# Fitting a minibinder to a Clostridium nucleotidyltransferase domain

This site posed a problem of mixed chemistry: greasy side chains, which tend to favor burial, lay among charged groups that need water or a polar partner. It spanned helices and strands of the target, a polymerase beta nucleotidyltransferase domain-containing protein from Clostridium beijerinckii.

Target sequence: MMDKNLLIMNLKNMMIGLCPDEKFNGISLYLFGSSIKAISSFKDIDIILIYNKKYNNINSIINLRKNMIEYWRKECDIVLDIILLDTCEEREVKFIKKTKAEIIYSK

Starting 66-residue minibinder: MPSDAEIRRAIERAFEKRGVPPSDEELDKLVAEFRERFGGKVDDEEELNDLADNIAFLALLRRAAQ

In silico complex, binder last:
């Protein structure tokens, strides 16, 4: 059973490994949904990847998403559900504020 | 590369899971959005379903923001 602190640490380590300093800027990862309250009770981990499209093309972001899913699948039985929003879309819908999503990684 | 019909069905499934089916006009717009945003990058059916779900999710967030 994975507690919230271990989950957050594993997610941070994943992002550090997949996002070398020179490749990705203007991205952040947030944890949301019911997993925020009781992570050890759920089979699915809900995260949102926010990207600034001024610094990242969509092809790179889709590849990053794919690599995150593949990395996590090798390490864990828990399913990683990833939603992509660019910064303009987040400004429009205000999802992070409304759900009180917790920041995991920012670069 | 998935066809418009394949994309449409994937988006429909995503809405059906949430109990809020879109109109045909709305689906046409979302298929176009999918192609503009993801169209050249979908390699398999699992990815198609995942990205279609992302499109449906964003559409519902936009409705809630209004």
């Amino acid at each position: 059973m994975m507690d919230k602190n271990l989950l957050i640490m594993n997610l941070k380590n994943m992002m550090i490994g997949l996002c070398p300093d020179e490749k990705f800027n203007g991205i952040s990862l947030y944890l949301f949904g019911s997993s925020i309250k009781a992570i050890s009770s759920f089979k699915d981990i809900d995260i949102i990847l926010i990207y600034n499209k001024k610094y990242n093309n969509i092809n790179s972001i889709i590849n990053l998403r794919k690599n995150m899913i593949e990395y996590w699948r090798k390490e864990c039985d828990i399913v990683l559900d990833i939603i992509l929003l660019d910064t303009c879309e987040e400004r429009e819908v205000k999802f992070i504020k409304k759900t009180k999503a917790e920041i995991i990684y920012s670069k | 590369m998935p066809s418009d019909a394949e994309i449409r069905r994937a988006i429909e499934r995503a809405f059906e899971k949430r109990g809020v089916p879109p109109s045909d006009e709305e689906l046409d717009k979302l298929v176009a959005e999918f192609r503009e945003r993801f169209g050249g990058k979908v390699d398999d059916e699992e990815e198609l379903n995942d990205l279609a779900d992302n499109i449906a999710f964003l559409a519902l967030l936009r409705r809630a923001a209004q």

All structures and outcomes were computed, not measured, with changes in binding inferred from how a structure prediction model scored each variant's interface. Each candidate carried swaps in the binder and was compared with the baseline, the best design up to that point.

## The third helix and the loop before it

The first candidate combined E46I and F57H. Binder Glu46 had formed a salt bridge with target Arg73, while Phe57 had rested against target Ile83 and Phe95. The pair scored far below the baseline, and the model could not place the binder reliably. Histidine is a more polar partner for that greasy patch, and isoleucine cannot form a salt bridge, so either swap could have been responsible.

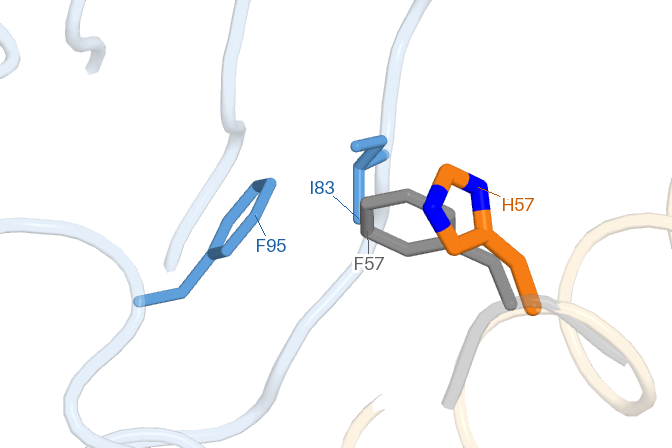
F57H beside target Ile83 and Phe95, with the old side chain gray, the new one orange and target residues blue. These views use one predicted model apiece and draw its polar contacts as dashes; some don't hold up in repeat predictions, and the text doesn't count them.

Next came N54K with F57I, which again replaced the ring lying on target Ile83 and Phe95. Binder Asn54 had touched target Ile83 and Leu84 and hydrogen-bonded to the Leu84 backbone. This candidate scored below the baseline, with no dependable binding arrangement. Lysine may have suited the strand poorly, or isoleucine may have covered less than the ring.

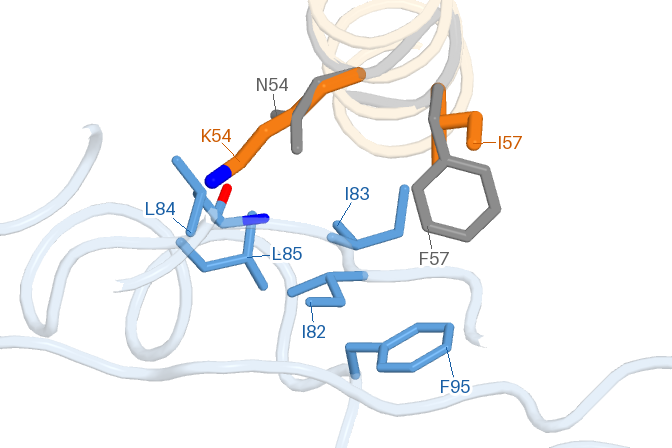
F57I and N54K laid onto the earlier design's pose, near target Ile82, Ile83, Leu84, Leu85 and Phe95.

K41A and L51M followed. Lys41, in the binder's loop, had leaned on target Asn59 and Ile62, whereas Leu51 in the third helix had no consistent partner. The result scored above the baseline, and both swaps were kept. Ala41 retained only the Asn59 contact, but Met51 reached target Ile62, Arg65 and Leu84. Flexible methionine plausibly filled space that leucine missed, though its contribution was not isolated. Binder Arg37 meanwhile lost its hydrogen bond to the target Leu84 backbone.

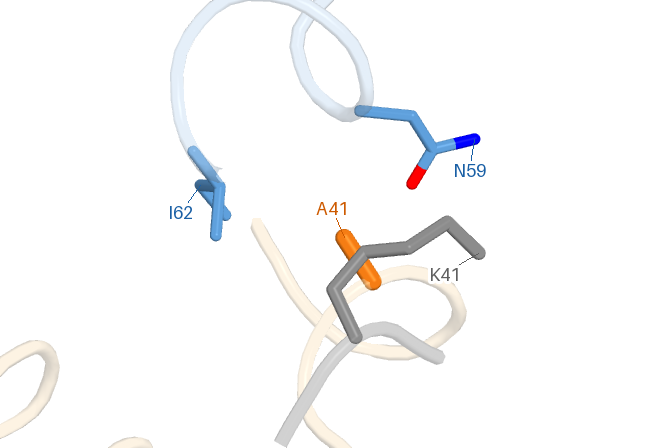
K41A beside target Asn59 and Ile62.

## Around target Glu89

R37K altered a residue in the binder's second helix that still formed a salt bridge with target Glu89. Scoring above the baseline, it was carried forward. Lys37 made the same bridge, so the contacts did not explain the gain.

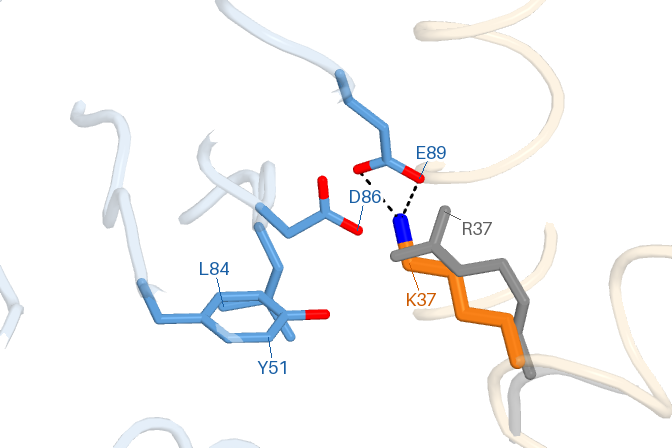
R37K with target Tyr51, Leu84, Asp86 and Glu89.

K37A and N54F then replaced the lysine paired with target Glu89 and the asparagine bonded to the target Leu84 backbone. The score fell far below the baseline, and no trustworthy complex emerged. Neither new side chain could supply the original polar interaction, and a bulky ring may also have crowded the strand.

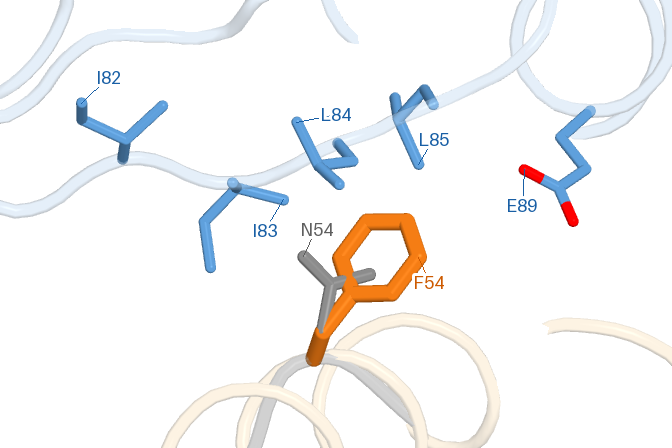
N54F laid onto the earlier design's pose, near target Ile82, Ile83, Leu84, Leu85 and Glu89.

Another candidate joined K37Q, at the bridge to target Glu89, with L61E, where binder leucine had covered target Val93 and Phe95. It scored about level with the baseline and was set aside. Gln37 only grazed target Tyr51, Ile58 and Glu89, while Glu61 kept leucine's contacts and added a salt bridge to target Lys98. Binder Met51 slipped off target Leu84, and binder Asn54 off target Ile83. The new bridge may have offset these losses.

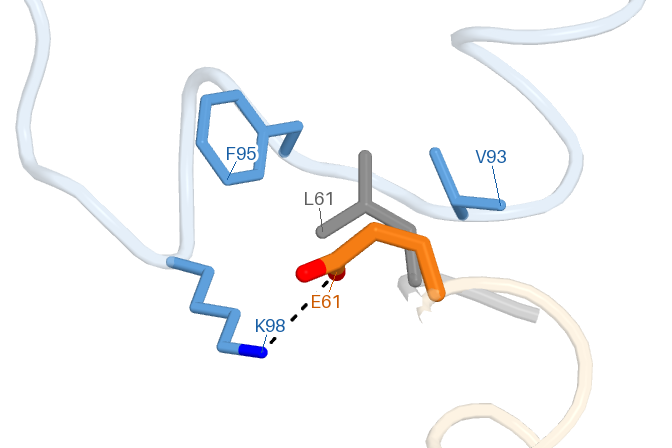
L61E among target Val93, Phe95 and Lys98.

Binder Leu58, which lay against target Glu89, was changed alone in L58I. The score stayed close to the baseline, so leucine remained. The isoleucine touched target Leu85 instead, apparently trading one contact for another of similar worth.

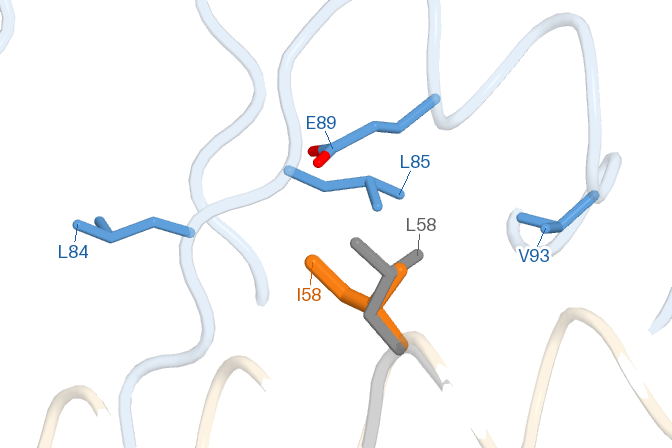
L58I near target Leu84, Leu85, Glu89 and Val93.

## Along the third helix

D53W and L61M came together. Binder Asp53 had sat near the like charge of target Asp81, and Leu61 on target Val93 and Phe95. This candidate scored on a par with the baseline and was not kept. Trp53 met target Ile83, Met61 added target Leu85 to leucine's contacts, and binder Lys37 gained a hydrogen bond to target Tyr51. The contacts left it unclear why more packing and less repulsion brought no benefit.

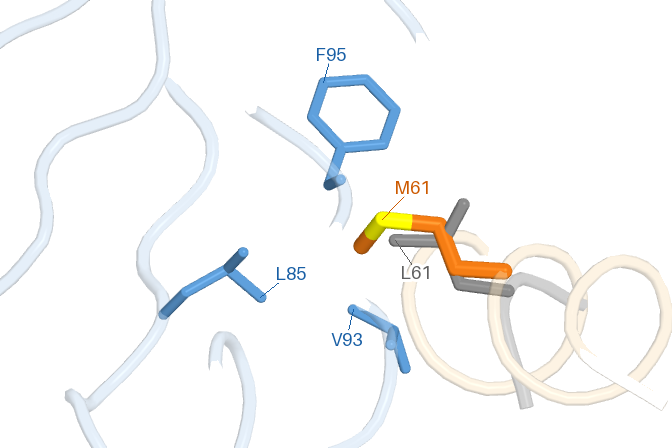
L61M with target Leu85, Val93 and Phe95.

In E46D with E47Q, binder Glu46 had no steady partner in this baseline, while Glu47 had lain against target Lys66 in a salt bridge. The score hardly moved, and neither swap was retained. Asp46 also went unpartnered, and Gln47 merely brushed target Ile62 and Lys66. The bridge seemed dispensable, as ion pairs exposed to water often are.

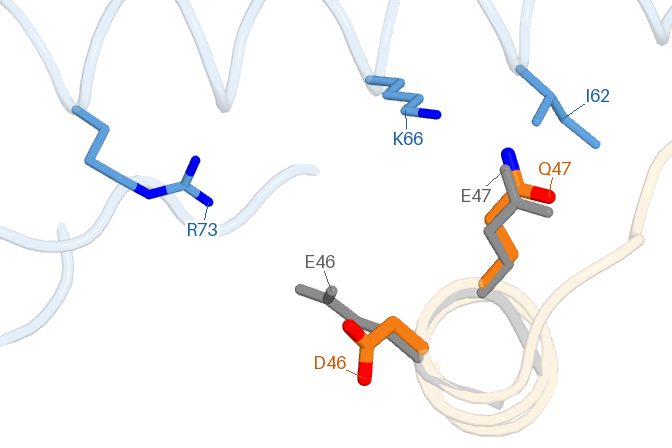
E47Q and E46D near target Ile62, Lys66 and Arg73.

A64E changed an alanine near the binder's end that just skimmed target Lys98. It scored about even with the baseline, which stayed in place. Glu64 likewise only skimmed the lysine, suggesting that the opposite charges were not positioned to pair.

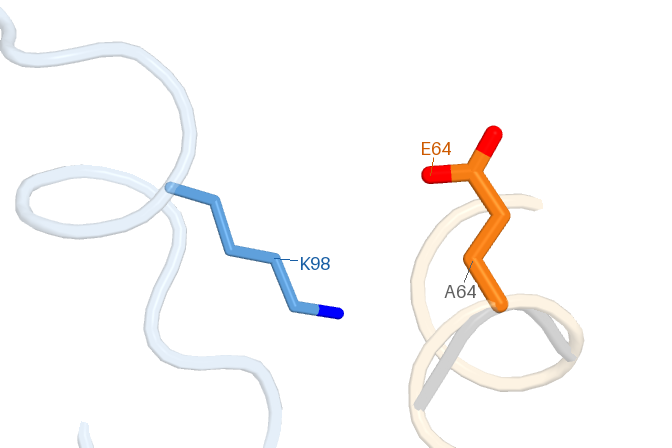
A64E beside target Lys98.

## The target's strand and its flanks

K37N was tried alone at the binder's salt bridge with target Glu89. It scored below the baseline. Short, neutral Asn37 lost the bridge and made only faint contact with target Ile58. This suggested that charge and reach mattered here, and fitted the idea that Glu61 had earlier compensated for glutamine.

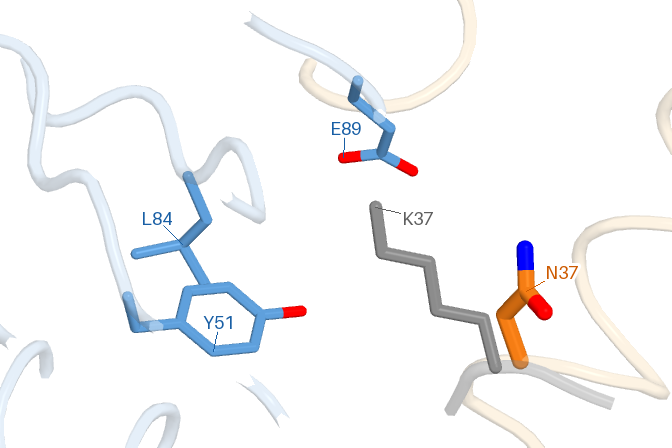
K37N with target Tyr51, Leu84 and Glu89.

The pair M51I and L58F replaced the methionine touching target Ile62, Arg65 and Leu84 and the leucine on target Glu89. Its score came in below the baseline. Binder Ile51 reached only target Ile62, while Phe58 spread over target Leu85, Glu89 and Val93, and binder Arg62 lost its salt bridge to target Glu92. Shorter reach at 51, extra bulk at 58, or both could have explained the drop.

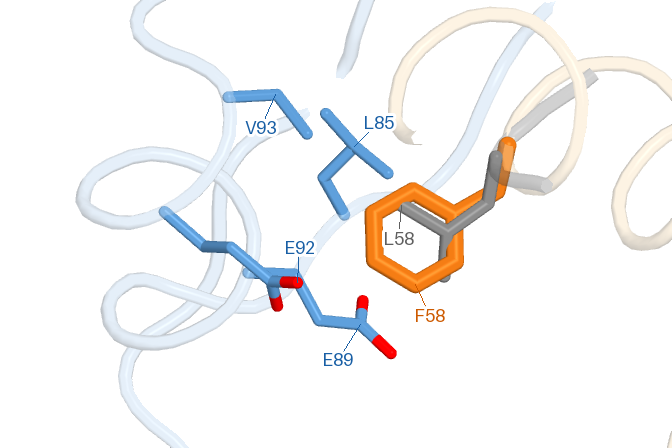
L58F among target Leu85, Glu89, Glu92 and Val93.

K37I with N54G revisited the binder's links to target Glu89 and the Leu84 backbone. The candidate landed far below the baseline, without a credible docked structure. Both polar side chains were gone again, and glycine tends to destabilize helices. Since glycine adds no bulk, crowding at 54 could not have been the whole story.

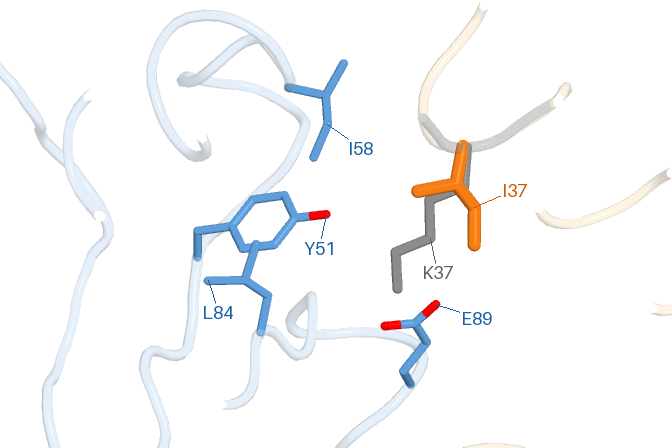
K37I laid onto the earlier design's pose, near target Tyr51, Ile58, Leu84 and Glu89.

N54L and L61F replaced the asparagine bonded to target Leu84 and the leucine on target Val93 and Phe95. Together they scored below the baseline. Leu54 touched target Arg65, Ile83 and Leu84 but made no hydrogen bond. Phe61 added a contact with target Lys98, as did binder Ala65, and binder Leu58 gained target Leu85. However, binder Asp50 and Met51 no longer packed against target Arg65, and Met51 left target Leu84. The added packing apparently could not repay these losses.

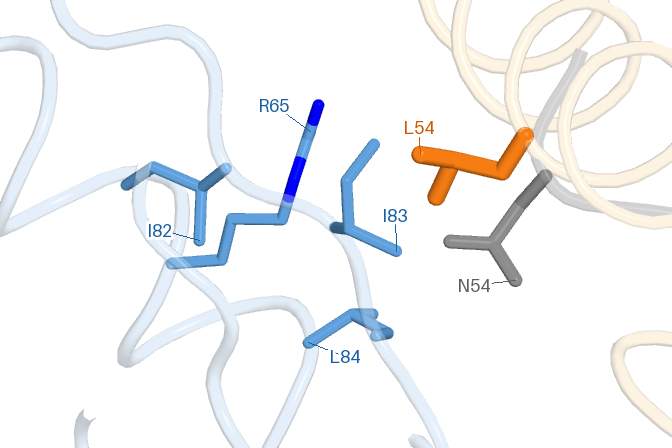
N54L with target Arg65, Ile82, Ile83 and Leu84.

## The two lysine edges of the site

E33D was combined with L61Q. Glu33, in the binder's second helix, had stood close to the like-charged target Glu89, and Leu61 still covered target Val93 and Phe95. The candidate scored above the baseline and replaced it. The shorter Asp33 had no regular target contact, while Gln61 preserved the packing and hydrogen-bonded to target Lys98. Binder Lys37 gained packing on target Glu89 and a hydrogen bond to target Tyr51, and binder Asp43 bridged to target Lys66. Eased repulsion and the new polar contacts may both have helped.

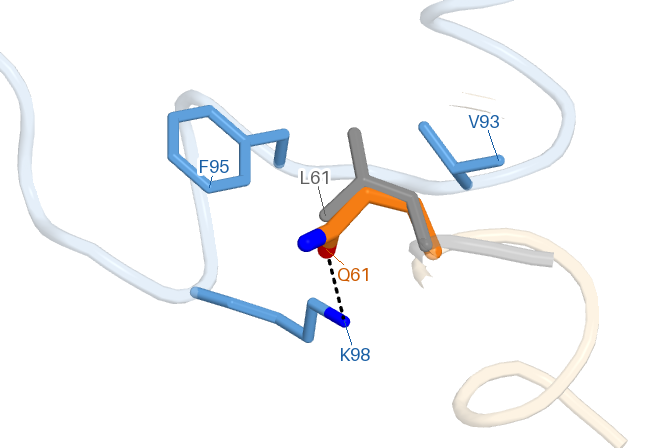
L61Q among target Val93, Phe95 and Lys98.

E47L and A56V changed the glutamate paired with target Lys66 and an alanine with no stable target contact. This combination scored above the baseline and was adopted. Leu47 gave up the bridge and settled against target Ile62, Val56 remained without a partner, and binder Lys37 lost its packing on target Glu89 but kept the salt bridge. Covering the greasy Ile62 was the likelier benefit, although an indirect effect of valine could not be excluded.

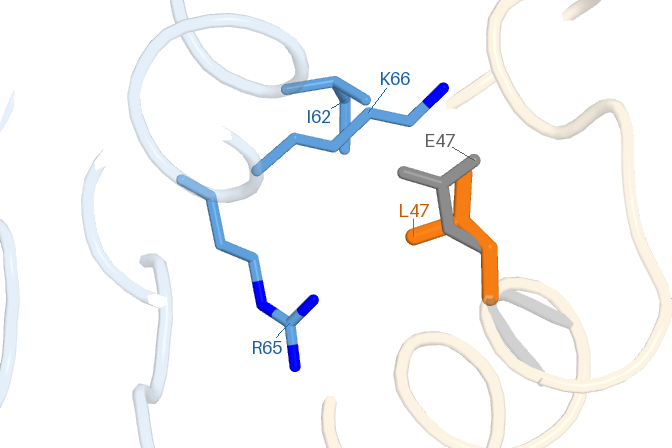
E47L near target Ile62, Arg65 and Lys66.

## The whole interface

The best design carried E33D, R37K, K41A, E47L, L51M, A56V and L61Q. It scored far above the start, with a confidently predicted interface.

Final sequence: MPSDAEIRRAIERAFEKRGVPPSDEELDKLVADFREKFGGAVDDEELLNDMADNIVFLALQRRAAQ

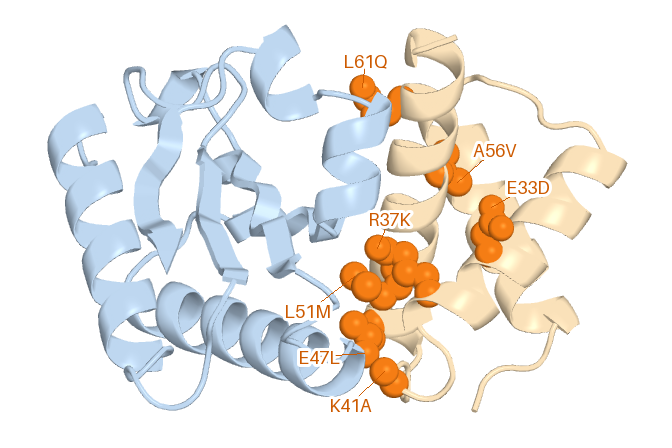
The final complex, with the target pale blue, the binder pale orange and side chains that differ from the start as orange spheres.

The predictions favored nonpolar cover for the target's greasy patches: binder Phe38, Leu47 and the long Met51 around target Ile62, and binder Phe57 on target Ile83 and Phe95. They also favored well-placed polar groups, notably binder Lys37 at target Glu89 and Tyr51, and binder Asn54 at the target Leu84 backbone. Binder Gln61 combined packing on target Val93 and Phe95 with a hydrogen bond to target Lys98. Binder Asp43, Asp50 and Arg62 supplied opposite charges for target Lys66, Arg65 and Glu92, respectively.

The predictions argued against a short, neutral residue at binder position 37 and against replacing Asn54 or Phe57, although those two were only changed alongside other swaps. Large aromatic rings added at 53, 54, 58 or 61 never appeared in an improved candidate. Overall, the predictions favored covering hydrophobic surface while keeping the polar links to target Glu89 and the Leu84 backbone intact.